The target is a bacterial glycosyltransferase 2-like domain-containing protein: METTLDLHPQPRIDVHLLTLDEPQHWREECLASLVGAPIRLHLLPGIPGRVGQARAAGFARGALPLVSFVDPDDRYEAAASAALADALDACPQAVLAYTDEALIDEHGDSLGVRRLAYSAFQHAHSASHVHGLIVMRRSAVDPVLTRIADLDAGAEWLLTRLVARQGSVLHLPLVGRHWRQHPNQHHRRARSMASGPLPNLATP

The starting binder is a nanobody (VHH): QVQLQESGGGLVQAGGSLRLSCVASGRNPNPPLSVWFRQAPGKERKFVAAIWQDVEDYAESVKGRFTISRDNAKNTVHLQMNSLKPEDTAVYYCHSVNLKLMKEYWGKGTQVTVSS

Computed backbone of the complex, before any changes:
């Protein structure tokens, strides 16, 4: 089922969410966590084994100058989306901004925090280096969507790598995503560039 | 169709209290995500508070002073506003999102004016 919701009267970011087989209560937690964010939310069905195609369809939705995605099994900090949009508006040369992220278990309890300042070397060698909540310029994403459409594994990593070649990358040192850890996430997400979650759960 | 009607606004002196209500008409078999926004003169609407199930969230500027609550039997959401300041003067809007049906609704707003 495809649908669009305005979660804010002045949306600044087109955000897509791919639905699949996640528990309904996790999806509702994800959506509720976005309250107050300046987003227009697009819900699209995920496609098992076709992550790149589904992401490309999601990023094509809307016409706002900023784009992002959220996963239905996670929770987000609504204020972080506004902070990311503000950072990109303040830095015209930047094409991507991302946050820190908390790790949570199936019950939502904290397992730690990942805080990763940007490193192009680490980005090239880890699918989860640019992670958390990620906002990008539509003008940088649109030209590369065909490059990810045929991928299952690595589509999100390739996308952020291709976007990062077009301008600077901003890291905001605040938690924007609560990344849920559960057995089915690894079978549903393409993280081929990293062999599972990064082992380094950095604390400042 | 769900329609939202806010009430409880008015004029109050700084330090005073008001209780806003948002009544939803129409069928609502699941408690929705309910949100209050406010719009000060000449400014954009800003988030105030939200409630979904047992989870409440507040803008930093109102934490400790405002409390959002829900009466599911009456399809009503309340915003208890204590220790009001002139900076709280705004039109307050109710927003409802049925997360199961993926439908959203807006109220028409109620004026709150806090005099010094």

The site combines the target's N-terminal stretch, from T3 to Q10, with the helical surface around E28, L31 and A32, the following loop at V35 and G36, and L43 on a strand. It is largely hydrophobic, with acidic residues such as D6 and E28 alongside. The nanobody lays CDR3 against the N-terminal strand and the helix, CDR2 against the helix, and CDR1 against target V35, while its framework meets P9, Q10 and G36.

Numbering is sequential along each chain and follows no antibody scheme. All structures here are predictions, and effects on binding are computed from their interfaces rather than measured. Each step modifies the baseline, the best design up to that point.

## Step 1: L33F/L99Y/E104Y

With L33F/L99Y/E104Y, predicted affinity decreases. In the baseline, binder L33 in CDR1 rests on target V35. In CDR3, L99 lies against target E28 and L31, and E104 hydrogen-bonds to the backbone of target D6. The variant cannot be placed reliably, so its contacts are unknown. Three aromatic rings may be too bulky, but none can be blamed individually.

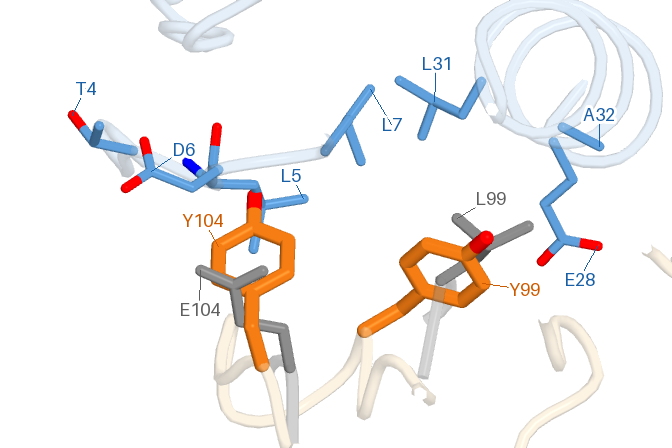
L99Y and E104Y overlaid on the baseline pose near target L5, D6, E28 and L31, with old side chains gray, new ones orange and target residues blue. Throughout, dashed lines are the polar contacts of just the one model drawn; a bond that most other predictions lack is treated as absent in the text.

## Step 2: V35A/A50Y/H95S

V35A/A50Y/H95S leaves predicted affinity about the same, and the baseline stays. Y50 in CDR2 reaches target A32 and V35, where alanine only grazed the latter. However, binder A35 in CDR1 nearly loses target V35, S95 in CDR3 gives up the histidine's contact with target L7, and E104's hydrogen bond disappears. Gains and losses plausibly cancel.

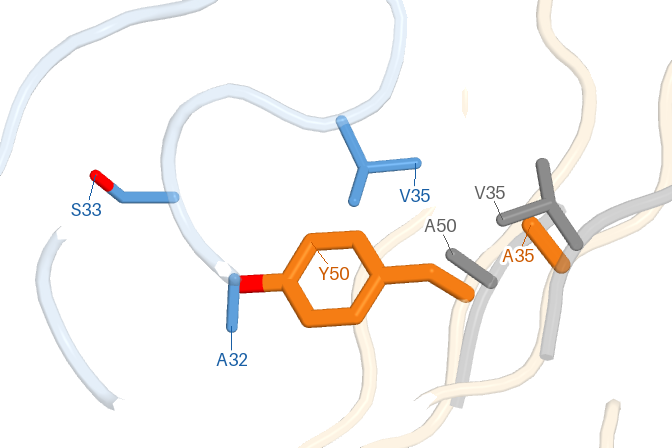
A50Y and V35A beside target A32, S33 and V35.

## Step 3: L99V

L99V alone is predicted to destabilize the complex. The leucine covers target E28 and L31, and with valine no dependable binding mode emerges. Valine is a carbon shorter and branches nearer the backbone, so it may not reach the helix as this baseline sits.

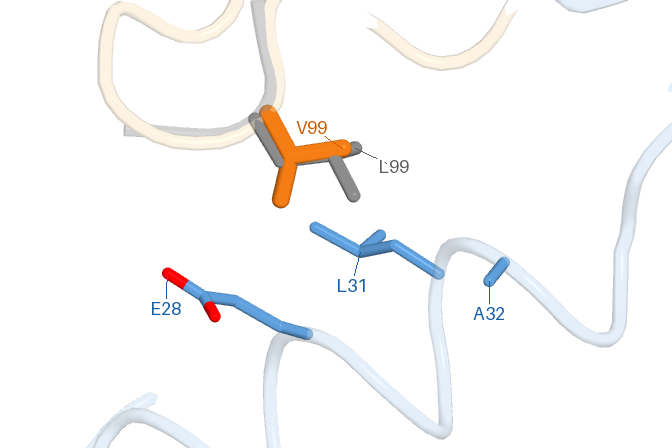
L99V next to target E28, L31 and A32.

## Step 4: V35F/A50E

The pair V35F/A50E underperforms in silico. Both original side chains face target V35, the valine closely and the alanine only marginally. The variant's placement is uncertain, but a large ring could crowd this spot, and a carboxylate would be poorly compensated against a nonpolar residue.

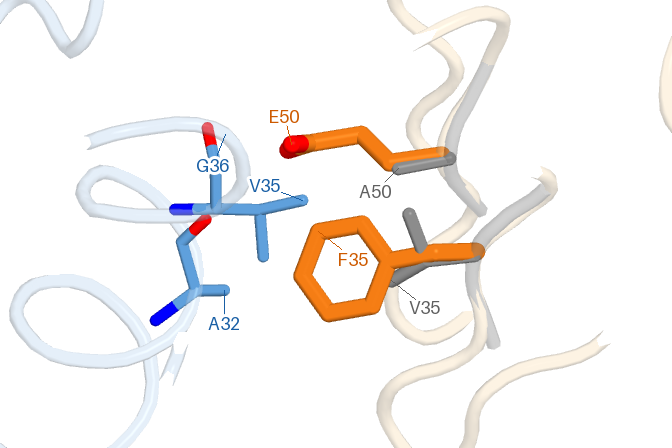
A50E and V35F overlaid on the baseline pose, with target A32, V35 and G36.

## Step 5: W52F/L99I/K103R

On introducing W52F/L99I/K103R, predicted affinity falls. Binder W52 in CDR2 spans target E28, E29 and A32, L99 sits on the same helix, and K103 in CDR3 just brushes target L5. Each substitution is conservative, yet the complex is no longer well defined. Reshaping two helix contacts at once may be the cost.

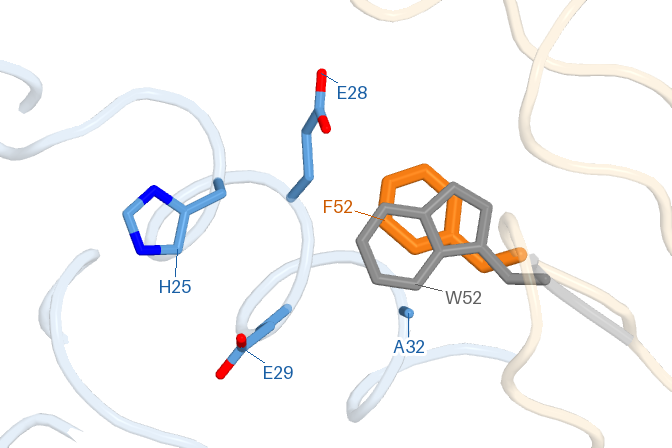
W52F with target H25, E28, E29 and A32.

## Step 6: W52Y/L99V

W52Y/L99V also lowers predicted affinity. Both side chains against the target helix around E28 become smaller, and the model finds no convincing arrangement. Since L99V is already unfavorable alone on this baseline, the result says little about tyrosine at 52.

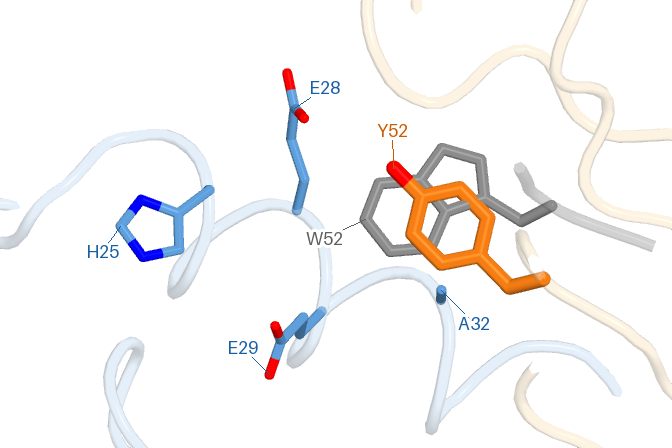
W52Y with target H25, E28, E29 and A32.

## Step 7: S34G/E104Q

Combining S34G/E104Q is predicted to destabilize the complex. Binder S34 in CDR1 has no consistent target contact. E104 hydrogen-bonds to target D6's backbone but brings its charge near that aspartate, a repulsion glutamine should remove. With no trustworthy model of the variant, contacts cannot explain the loss, though glycine might loosen CDR1.

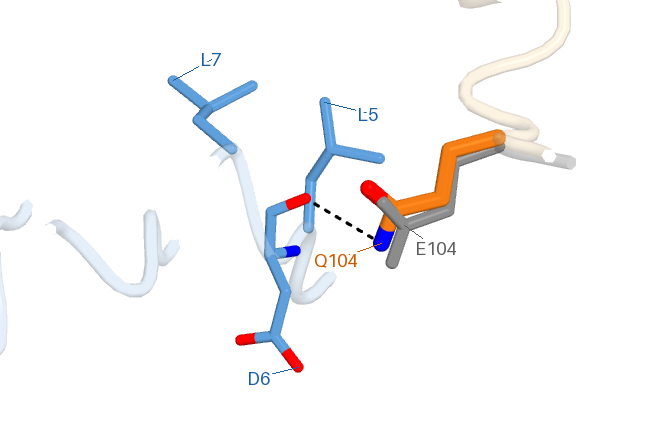
E104Q beside target L5, D6 and L7.

## Step 8: L33I/V35P/W52P

Predicted affinity decreases with L33I/V35P/W52P. Binder L33 and V35 both lean on target V35, and W52 covers the neighboring helix. The new contacts cannot be read with confidence. Proline removes a backbone NH and restricts the chain, so two of them may distort this face, besides discarding the tryptophan's broad surface.

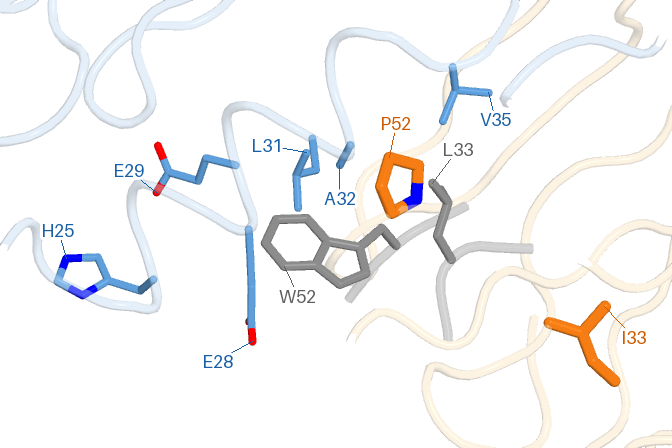
W52P and L33I overlaid on the baseline pose, near target E28, E29, A32 and V35.

## Step 9: L33V/W52Y/M102L

L33V/W52Y/M102L outperforms in silico and becomes the baseline. Binder V33 touches target A32 as well as V35. Y52 keeps A32 but lets go of E28 and E29, and L102 in CDR3 keeps target T3 and L43 while losing L5 and L31.

Unchanged binder residues gain contacts too: F37 with target H8, V97 with target V35, and L99 with target A32. The smaller side chains seem to let the nanobody settle more closely around A32 and V35, although no single substitution can take the credit.

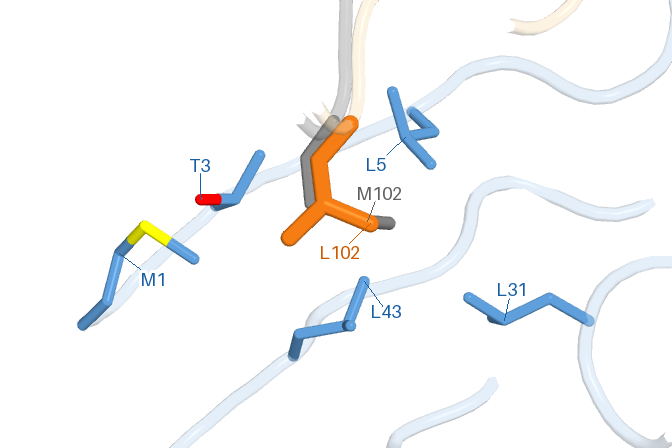
M102L among target T3, L5, L31 and L43.

## Step 10: L99I

After L99I, predicted affinity is essentially unchanged, so leucine stays. Isoleucine holds target E28 and L31 but drops A32. This baseline appears to tolerate a differently branched hydrophobic residue of the same size.

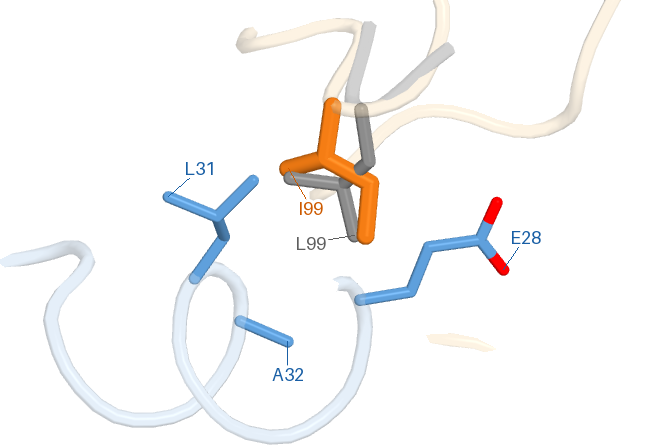
L99I against target E28, L31 and A32.

## Step 11: V33L/V97S

With V33L/V97S, predicted affinity falls sharply. In the baseline, binder V33 meets target A32 and V35, and V97 in CDR3 also meets that valine. The variant has no reliable docking. Restoring the longer leucine may undo the close fit, while serine offers a hydroxyl to a nonpolar patch; their effects are not separated.

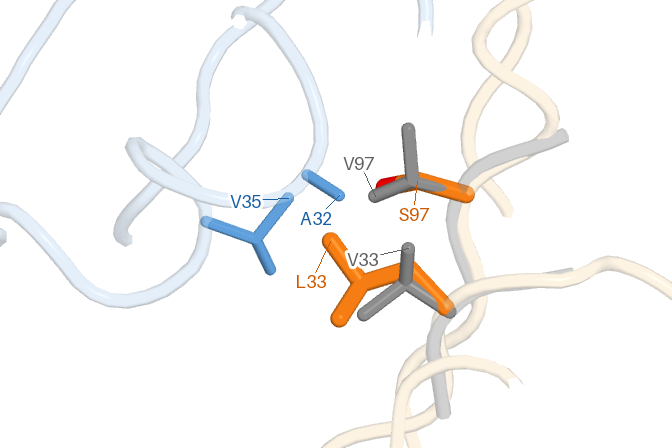
V33L and V97S overlaid on the baseline pose, beside target A32 and V35.

## Step 12: L99K

L99K is predicted to destabilize the complex strongly. One might expect lysine to pair with target E28, but the leucine also covers L31 and A32, and the variant fails to settle into a clear pose. The position probably needs nonpolar packing more than a complementary charge.

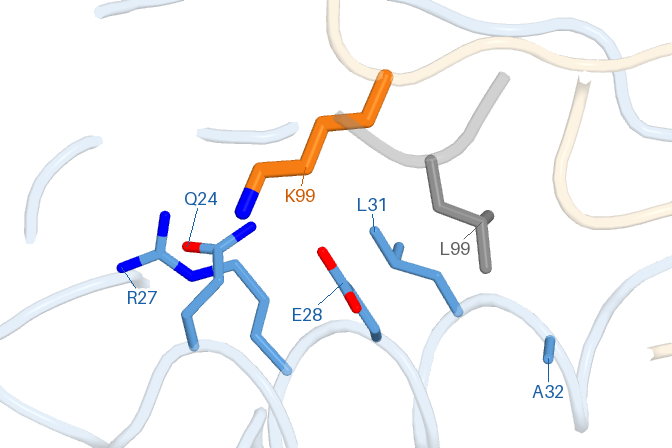
L99K overlaid on the baseline pose, near target E28, L31 and A32.

## Step 13: V33L/L99G/K103R

V33L/L99G/K103R underperforms in silico by a wide margin. Glycine removes the side chain covering target E28, L31 and A32, and leucine again replaces the valine facing A32 and V35. K103 has only a glancing contact with target L5 to lose. The variant's geometry is unresolved, but disturbing two contacts around A32 is a plausible cause.

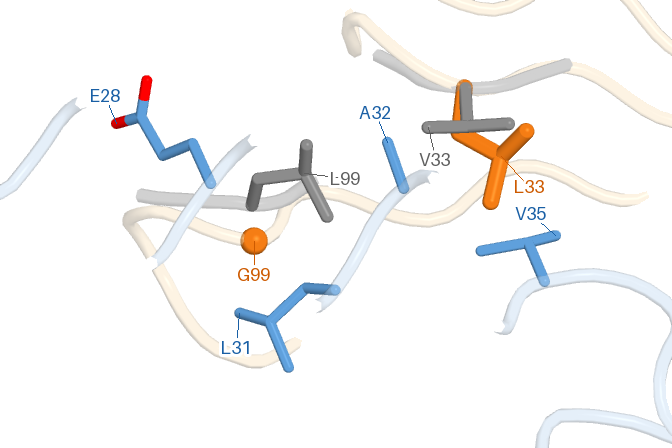
V33L and L99G overlaid on the baseline pose, with target E28, L31, A32 and V35.

## Step 14: D57R

With D57R, predicted affinity rises sharply, and this design takes over as the baseline. The aspartate in CDR2 makes no lasting target contact, whereas arginine hydrogen-bonds to the backbone of target A32 and V35. Its long side chain ends in several donors, well suited to carbonyls exposed where a helix ends, which likely explains the gain.

Meanwhile binder E104 moves off target D6, losing both its hydrogen bond and the close approach of like charges.

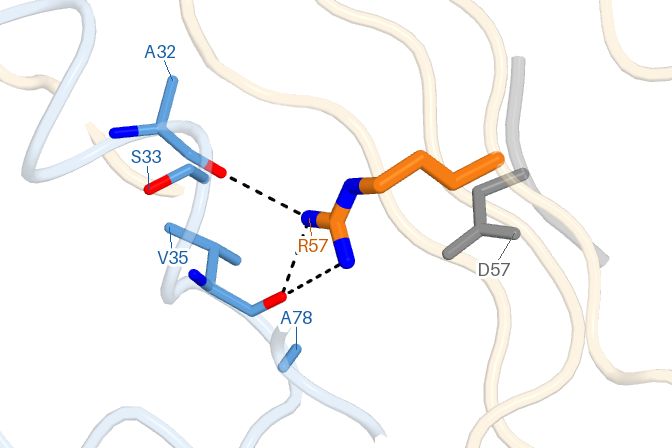
D57R with target A32, S33, V35 and A78.

## Step 15: E104Q

E104Q, now on its own, increases predicted affinity and is carried forward. Glutamine keeps the contact with target L5 and restores the hydrogen bond to the D6 backbone, although binder K100 loses touch with target E28. A neutral amide can presumably make this bond without repelling the aspartate. The loss in step 7 may therefore reflect S34G or the earlier baseline.

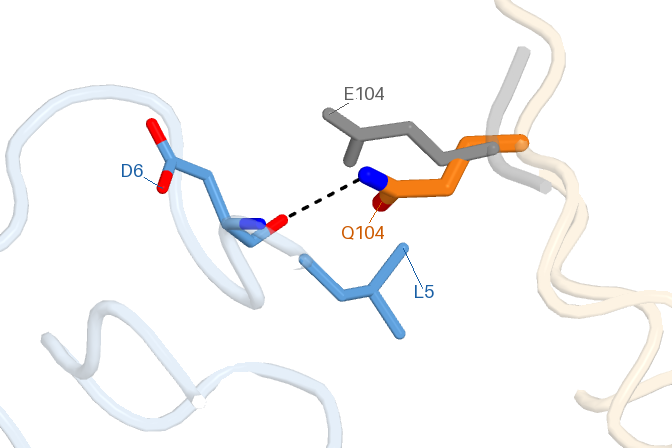
E104Q beside target L5 and D6.

## Step 16: L102F

Predicted affinity decreases steeply with L102F. In this baseline the leucine contacts only target T3, while phenylalanine reaches T3, L31 and L43. The added contacts do not explain the loss. The rigid ring may fit awkwardly where an aliphatic chain can adapt, and touching more of the target evidently need not help.

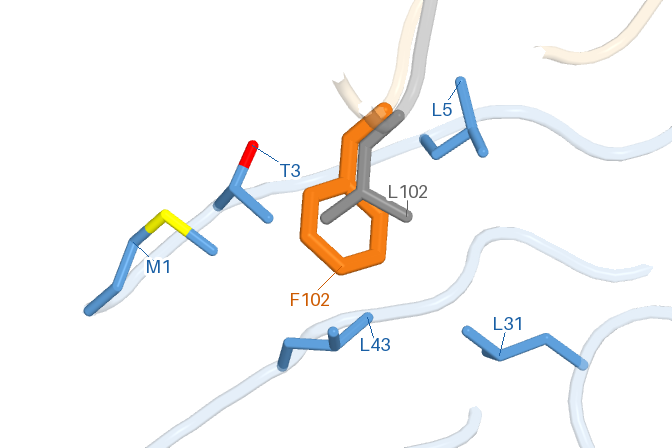
L102F among target T3, L5, L31 and L43.

## Step 17: V55D/L99V

V55D/L99V is predicted to stabilize the complex, and both substitutions enter the baseline. Binder position 55 in CDR2 stays clear of the target with either residue. V99 retains all of leucine's partners, target E28, L31 and A32, and binder K100 regains E28.

L99V is unfavorable in step 3, so the intervening substitutions may have brought the helix within a shorter side chain's reach. V55D could also contribute indirectly, and the pair does not show which matters.

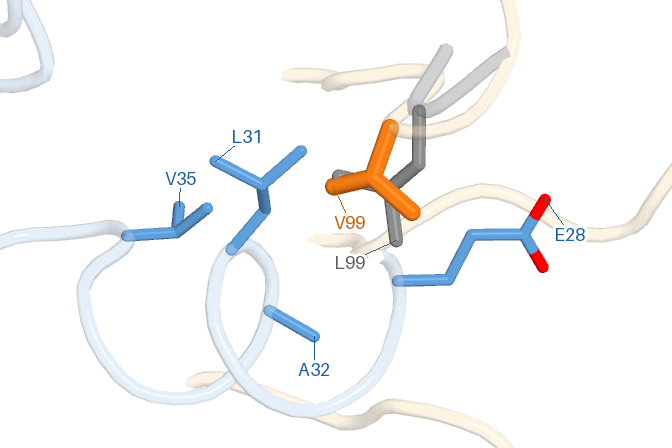
L99V against target E28, L31, A32 and V35.

## Step 18: Y52R/R57K/V99P

Under Y52R/R57K/V99P, predicted affinity falls a long way. Binder R52 keeps target A32 and adds a hydrogen bond to the backbone of target S33, and P99 keeps valine's partners. K57 forms a salt bridge with target E77 but gives up the backbone bonds to A32 and V35, and binder Q104 loses its packing against target L5. Given step 14, losing the arginine's bonds is a likely cause, though proline may also constrain CDR3.

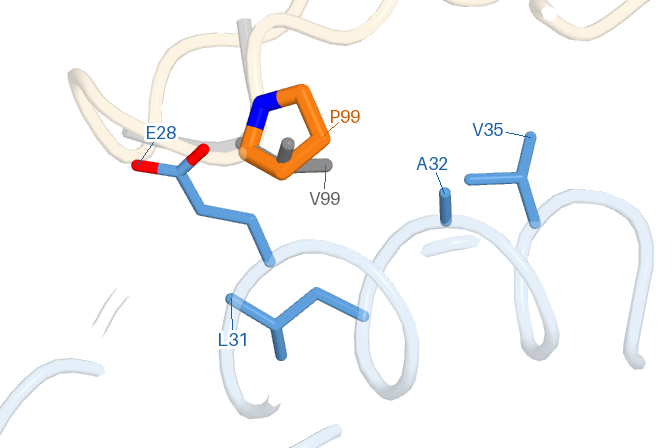
V99P beside target E28, L31, A32 and V35.

## The resulting design

The best design comes from step 17 and carries L33V/W52Y/V55D/D57R/L99V/M102L/E104Q. It far outperforms the starting nanobody in silico, with a confidently predicted interface.

Its sequence is: QVQLQESGGGLVQAGGSLRLSCVASGRNPNPPVSVWFRQAPGKERKFVAAIYQDDERYAESVKGRFTISRDNAKNTVHLQMNSLKPEDTAVYYCHSVNVKLLKQYWGKGTQVTVSS

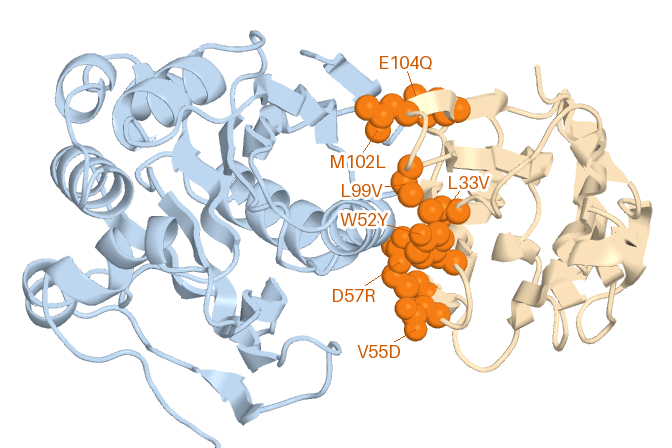
The whole final complex, with the target pale blue, the binder pale orange and side chains that differ from the start as orange spheres.

## What this target wants

The predictions favor compact nonpolar packing around target L31, A32 and V35, supplied by binder V33, V97 and V99, with Y52 resting on A32. Position 99 suits a branched aliphatic residue, though the preferred size depends on the rest of the interface. Leucine at 102 covers target T3, and framework residues F37, E44, R45, F47 and W106 meet target H8 to Q10 and G36.

The clearest predicted gains from single substitutions involve the target's backbone. Arginine at binder 57 bonds to A32 and V35, and neutral glutamine at 104 bonds to D6 without bringing a like charge beside it.

The predictions argue against lysine at 99 and phenylalanine at 102, each costly alone. More tentatively, because these appear only in combinations, they disfavor larger residues at 33, serine at 97, lysine at 57, and added prolines or glycines on the binding face.